Designing a minibinder against a winged helix DNA-binding protein

The site on this winged helix DNA-binding protein from Actinomycetota poses a problem of mixed chemistry. It is mostly helical, with aliphatic and aromatic side chains lying among acids and arginines, so a binder must cover the nonpolar surface while accommodating charges of both signs. The structures and binding effects described here are all computed, and none has been measured.

Target sequence, possibly a single domain of the protein: MGPLDAPTRDWAAELGLPADVGILARLVRLQLLLQRVLDDIAGTAGVSAADYLVLAVVRRSPDQRATPGRICEILDRTSGGMSLALDRLEKAGWLRRSADPDDRRRVVVELTPEGLAVATRVNADLHAWEESLGLSDAQQRTTARVVDQLLAAFESTAAGPAPA

Starting minibinder of 87 residues: SRAEERRRLEAEAERLFGNPEAFIAAIKKKSAILEKKAARGERLTAHEQAFLNYYRQAMAKGFSDDEIREKLRKNPNIIIEVIIKGR

In silico complex, binder last:
Amino acid sequence: MGPLDAPTRDWAAELGLPADVGILARLVRLQLLLQRVLDDIAGTAGVSAADYLVLAVVRRSPDQRATPGRICEILDRTSGGMSLALDRLEKAGWLRRSADPDDRRRVVVELTPEGLAVATRVNADLHAWEESLGLSDAQQRTTARVVDQLLAAFESTAAGPAPA
Amino acid sequence: SRAEERRRLEAEAERLFGNPEAFIAAIKKKSAILEKKAARGERLTAHEQAFLNYYRQAMAKGFSDDEIREKLRKNPNIIIEVIIKGR
Repeated sequence: MGPLDAPTRDWAAELGLPADVGILARLVRLQLLLQRVLDDIAGTAGVSAADYLVLAVVRRSPDQRATPGRICEILDRTSGGMSLALDRLEKAGWLRRSADPDDRRRVVVELTPEGLAVATRVNADLHAWEESLGLSDAQQRTTARVVDQLLAAFESTAAGPAPA
Repeated sequence: SRAEERRRLEAEAERLFGNPEAFIAAIKKKSAILEKKAARGERLTAHEQAFLNYYRQAMAKGFSDDEIREKLRKNPNIIIEVIIKGR
């Protein structure tokens, strides 16, 4: 029986969650384990997992630039928490904020060369960790399909963006 | 500086990669240490977990020393974090 076939423990009962077919308990356990991996790997680069995710979003954005509002939307973060994270990362020399030359009321966040190097290194380590799990190609495809189904279900119940 | 320390670590990794006998010996030595750590129930970091997983998979597949080195060299920061910094 493979590692994805069934849970070895009743995590729902241990976490005090409602009884179900195991979807919630599995997701909670995976979230906890993934958080530990993010903390371990980002920590070796001197960045918190939460702050690394900001760098990661900017790195993946078109032209490696993003507005704070866009970053908040992707990471489901508050504007206040985002301002603090951007302050830390700018002080660390990993990103900078500037006025958009086409709209000076708009702030744009960009990675510095050092910030890009840090984000790229952490991303590569996360990818290496994921690959080290040893999932076959078939297992990866099945897992991705199931996760996509869950994402679609979550997103279909989400409220739309706030009116402009 | 952070950049100077990073360059130093990367240079050390490249010297290790360029010495195949030293590289494979370091891999086997660290794997043995991590196997004992895991057997005692001690937590491995994510880098240590990835390193040991790769080594175990290579051993299970019967990889030669060359194949083991090539597998791990693809992830040089794992070597930096686990072997070079873990010395």

Each variant carries one substitution in the binder and is compared with the reference, the best design so far, which is initially the starting sequence.

Problem: What happens when Tyr54, in the binder's third helix, is changed to Phe?

Solution: Tyr54 to Phe is favored by the calculation and joins the reference. Tyrosine hydrogen-bonds to the target's Glu131 and Ala128 backbone and rests against its Ser132. Phenylalanine gives up those bonds but lies against all three residues, while binder Ile78 gains contact with Ala128. Close nonpolar packing appears to be worth more here than the hydroxyl.

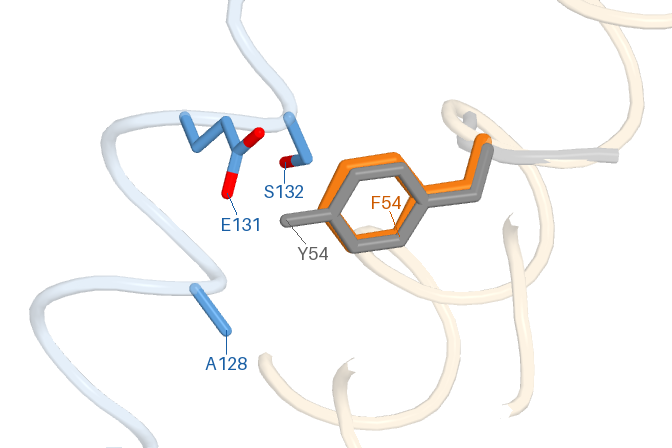
Tyr54 to Phe beside target Ala128, Glu131 and Ser132, with the old side chain gray, the new one orange and target residues blue. Throughout, dashed lines are the polar contacts of just the one model drawn; the text counts only contacts that most of the models share.

Problem: How does the binder respond to Arg6 to Tyr in its first helix?

Solution: Predicted affinity is far lower with Arg6 to Tyr. Arginine lies against the target's Arg121 despite their like charges, and tyrosine keeps that contact without the repulsion. However, binder Arg2 loses its hold on the target's Ala92 backbone and Trp94, suggesting that the substitution unsettles the start of the helix.

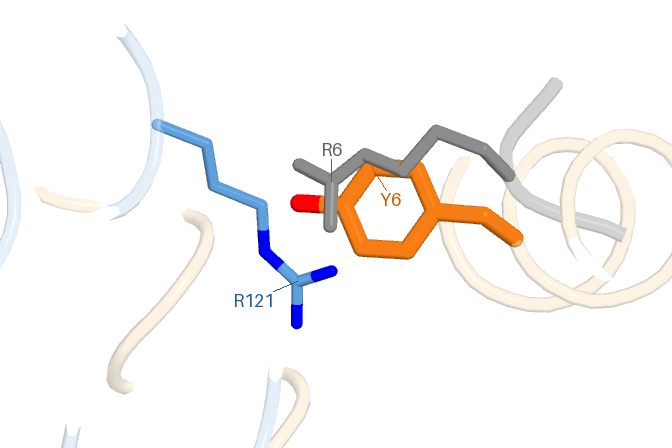
Arg6 to Tyr, shown with target Arg121.

Problem: What is the effect of Ala46 to Ile in the third helix?

Solution: The calculation strongly disfavors Ala46 to Ile. Alanine nestles against the target's Val37, Asp40 and Ile41, and its backbone hydrogen-bonds to Asp40. With isoleucine, no reliable bound arrangement emerges. The likely explanation is that the helices approach too closely for a branched side chain.

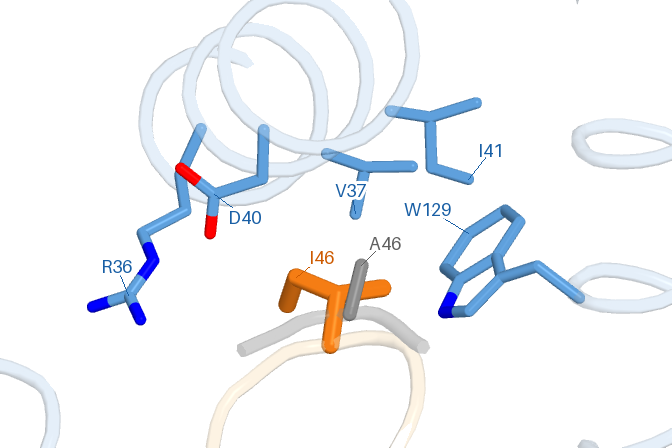
Ala46 to Ile among target Arg36, Val37, Asp40, Ile41 and Trp129.

Problem: Glu81 sits in the binder's fifth helix. How does Gln compare?

Solution: Glu81 to Gln lowers predicted affinity. Both side chains touch the target's Thr44, but binder Arg2 loses contact with Ala92 and Trp94, and binder Ile78 with Ala128. Since the two residues are similar in shape, the negative charge may help position the binder.

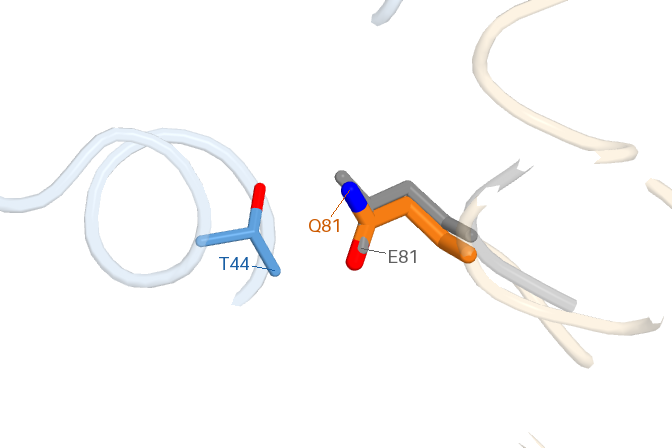
Glu81 to Gln next to target Thr44.

Problem: What does Glu81 to Met do?

Solution: Glu81 to Met is heavily disfavored by the calculation. Glutamate meets the target's Thr44 in the reference, whereas this variant cannot be placed on the target with confidence. A flexible nonpolar chain might suit threonine's methyl group, but it apparently cannot stand in for the carboxylate.

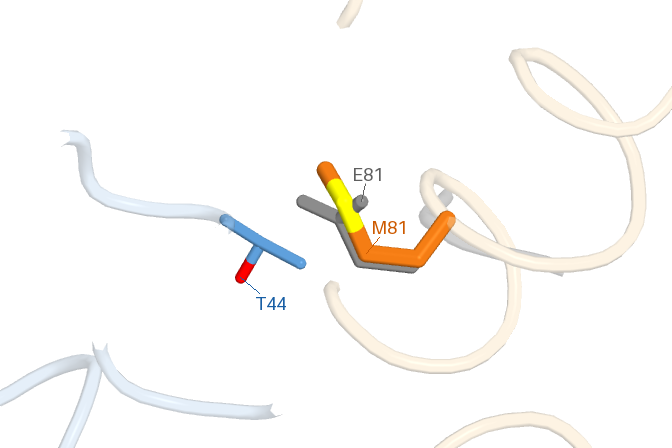
Glu81 to Met next to target Thr44.

Problem: How does Arg2 to Val, near the binder's amino terminus, fare?

Solution: Arg2 to Val gives lower predicted affinity. Arginine hydrogen-bonds to the target's Ala92 backbone, lies against Trp94 and forms a salt bridge with Glu114. Valine, short and uncharged, makes no lasting contact with the target. A new hydrogen bond from binder Gln49 to target Trp129 seems insufficient to compensate.

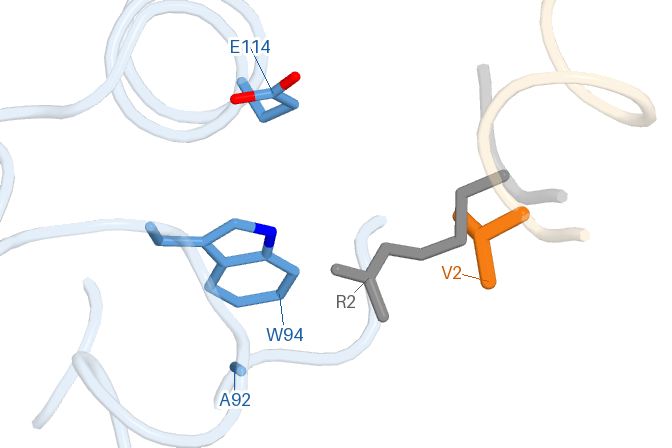
Arg2 to Val with target Ala92, Trp94 and Glu114.

Problem: What follows from changing Glu81 to Phe?

Solution: Predicted affinity falls sharply with Glu81 to Phe. In place of glutamate's contact with target Thr44, there is no dependable model of the complex. Gln, Met and Phe all remove the negative charge and all fare worse, which suggests that the acid matters, although Glu81 makes no salt bridge to the target in the reference.

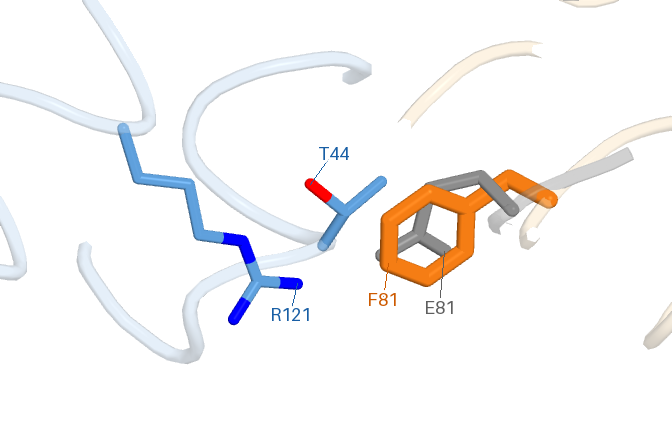
Glu81 to Phe near target Thr44 and Arg121.

Problem: What is the result of Arg6 to Lys?

Solution: The calculation disfavors Arg6 to Lys by a wide margin. Lysine does not keep arginine's contact with target Arg121, which instead forms a salt bridge with binder Glu81. Binder Arg2 again lets go of Ala92 and Trp94, and Phe54 loses Ala128. Neither a positive charge nor a flat ring alone replaces arginine, so its combination of reach, charge and planar tip may be what counts.

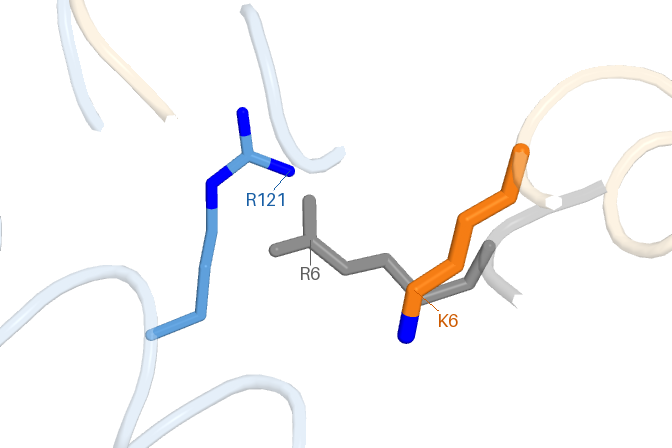
Arg6 to Lys, shown with target Arg121.

Problem: How does Phe54 to Asp affect the design?

Solution: Phe54 to Asp has much lower predicted affinity. The phenyl ring covers the target's Ala128, Glu131 and Ser132, while the aspartate variant has no trustworthy bound structure. Aspartate removes the broad nonpolar surface and would bring a negative charge near Glu131, and either could account for the result.

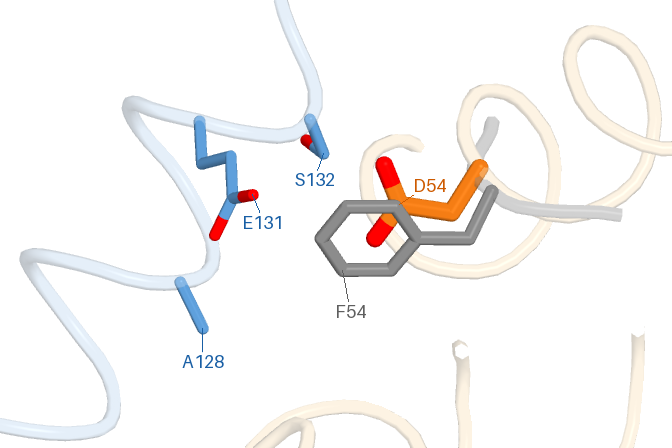
Phe54 to Asp, overlaid on the reference pose, with target Ala128, Glu131 and Ser132.

Problem: What happens when Gln57, in the third helix, becomes Glu?

Solution: Gln57 to Glu is strongly disfavored by the calculation. Glutamine hydrogen-bonds to the backbone of the target's Ser132, but with glutamate the binding geometry is left uncertain. The amide probably donates a hydrogen to the backbone carbonyl, something a charged carboxylate cannot do.

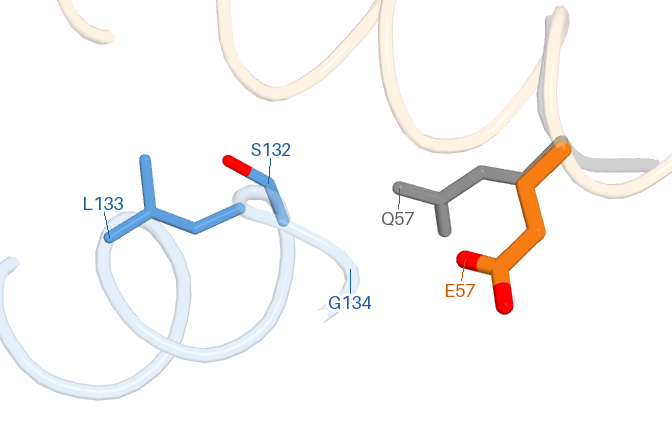
Gln57 to Glu beside target Ser132, Leu133 and Gly134.

Problem: Asn75 lies in a binder loop. How does His compare?

Solution: Predicted affinity is higher with Asn75 to His, and this variant becomes the reference, keeping Phe54. Both asparagine and histidine rest against the target's Ala128. The ring may cover that small side chain more fully, but the contacts alone do not explain the gain.

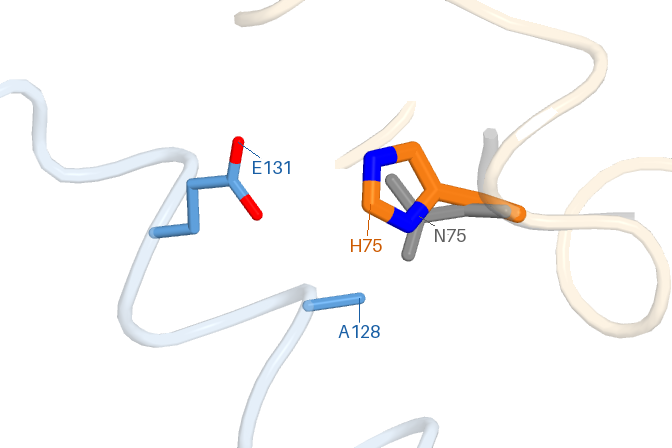
Asn75 to His near target Ala128 and Glu131.

Problem: What is the effect of Asn77 to Gly in the fifth helix?

Solution: The calculation favors Asn77 to Gly, which is carried forward with Phe54 and His75. Asparagine touches the target's Arg121 and Asp125 and hydrogen-bonds to the latter, whereas glycine only grazes Asp125. Removing the side chain may relieve crowding or the cost of shielding polar groups from water, though no new contact confirms this.

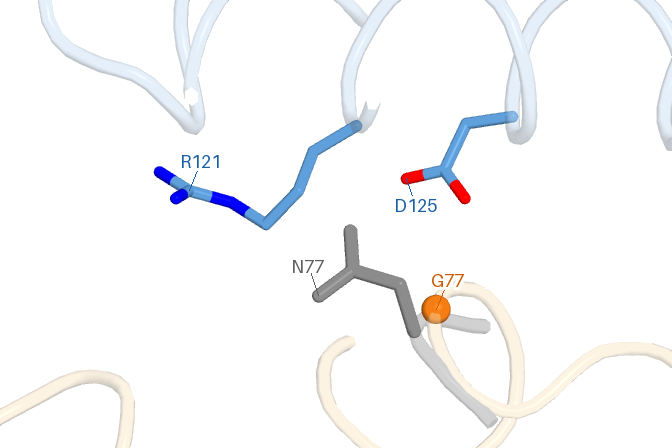
Asn77 to Gly with target Arg121 and Asp125.

Problem: How does Ala3 to Ser in the first helix fare?

Solution: Ala3 to Ser leaves predicted affinity essentially unchanged, so the reference keeps alanine. Neither residue makes a persistent contact with the target, and the added hydroxyl presumably has little bearing on the interface.

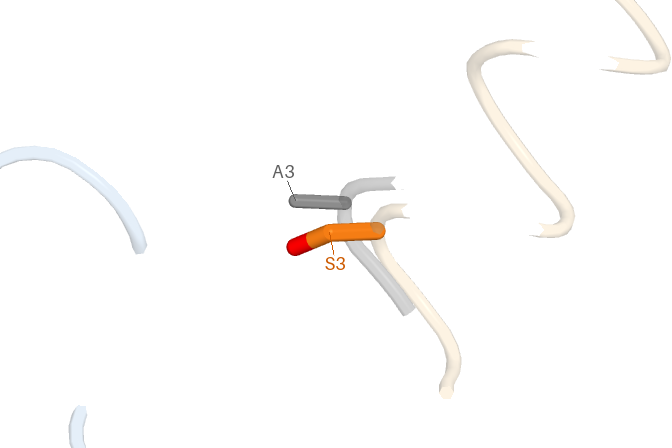
Ala3 to Ser, with no target residue close enough to be drawn.

Problem: What does Ala50 to Met do in the third helix?

Solution: Ala50 to Met is disfavored by the calculation. Alanine sits against the target's Trp129, and methionine also reaches Ile41, Ala128 and Ser132. Binder Lys71 gains a salt bridge with target Glu131, but Asn53 loses a hydrogen bond to Ser132, and Phe54 and Ile78 both lose Ala128. The larger side chain seems to win its contacts at its neighbors' expense.

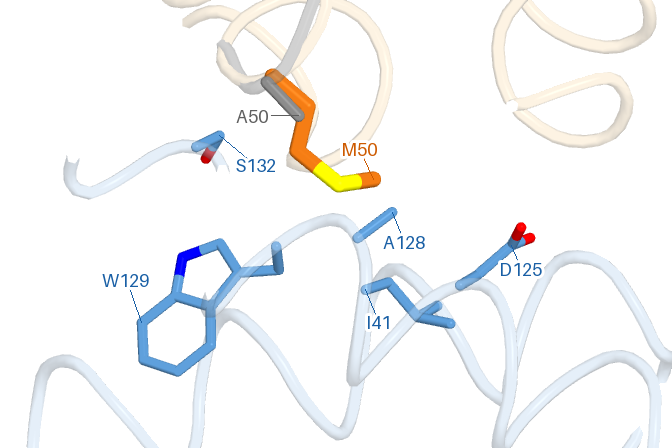
Ala50 to Met among target Ile41, Asp125, Ala128, Trp129 and Ser132.

Problem: What follows from Leu9 to Gln in the first helix?

Solution: Predicted affinity stays about the same with Leu9 to Gln, and leucine is retained. Neither side chain engages the target consistently, which probably explains why the switch from nonpolar to polar matters so little.

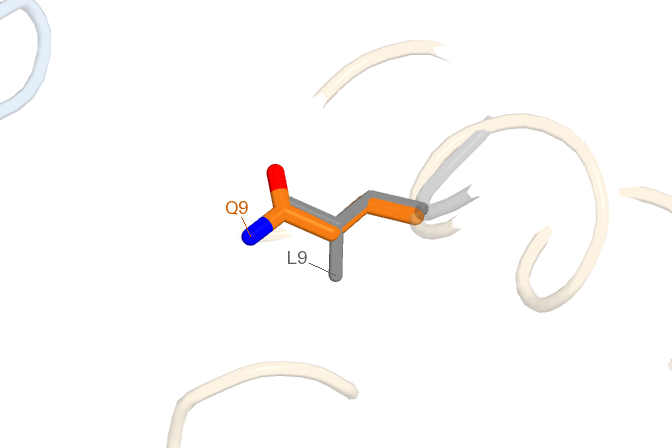
Leu9 to Gln, with no target residue near enough to be shown.

The best design overall combines Tyr54 to Phe, Asn75 to His and Asn77 to Gly. Its predicted affinity is far higher than that of the starting design, and its interface is modelled with confidence.

Final sequence: SRAEERRRLEAEAERLFGNPEAFIAAIKKKSAILEKKAARGERLTAHEQAFLNFYRQAMAKGFSDDEIREKLRKHPGIIIEVIIKGR

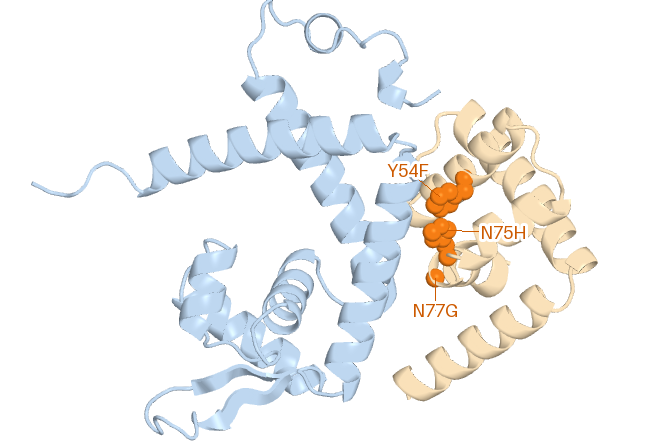
The final complex, with the target pale blue, the binder pale orange and side chains that differ from the start as orange spheres.

Against this target, the predictions favor a closely fitting third helix. Small alanines suit binder positions 46 and 50, facing the target's Val37, Asp40, Ile41 and Trp129. Position 54 does best with a nonpolar ring over target Ala128, Glu131 and Ser132, and position 57 with an amide for the Ser132 backbone. Histidine is preferred to asparagine at 75, and glycine to asparagine at 77.

The predictions also favor keeping the binder's charged residues: Arg2 by target Ala92, Trp94 and Glu114, Arg6 by Arg121, and Glu81 by Thr44. Binder Arg43 pairs with target Asp40, His47 bonds to Asp125, Asn53 bonds to Ser132 and Ile78 touches Ala128, although these positions are untested. Positions 3 and 9 tolerate the polar substitutions tried. The changes to avoid, by these calculations, are added bulk at 46 or 50, an acid at 54 or 57, replacement of the arginine at 2 or 6, and loss of the acid at 81.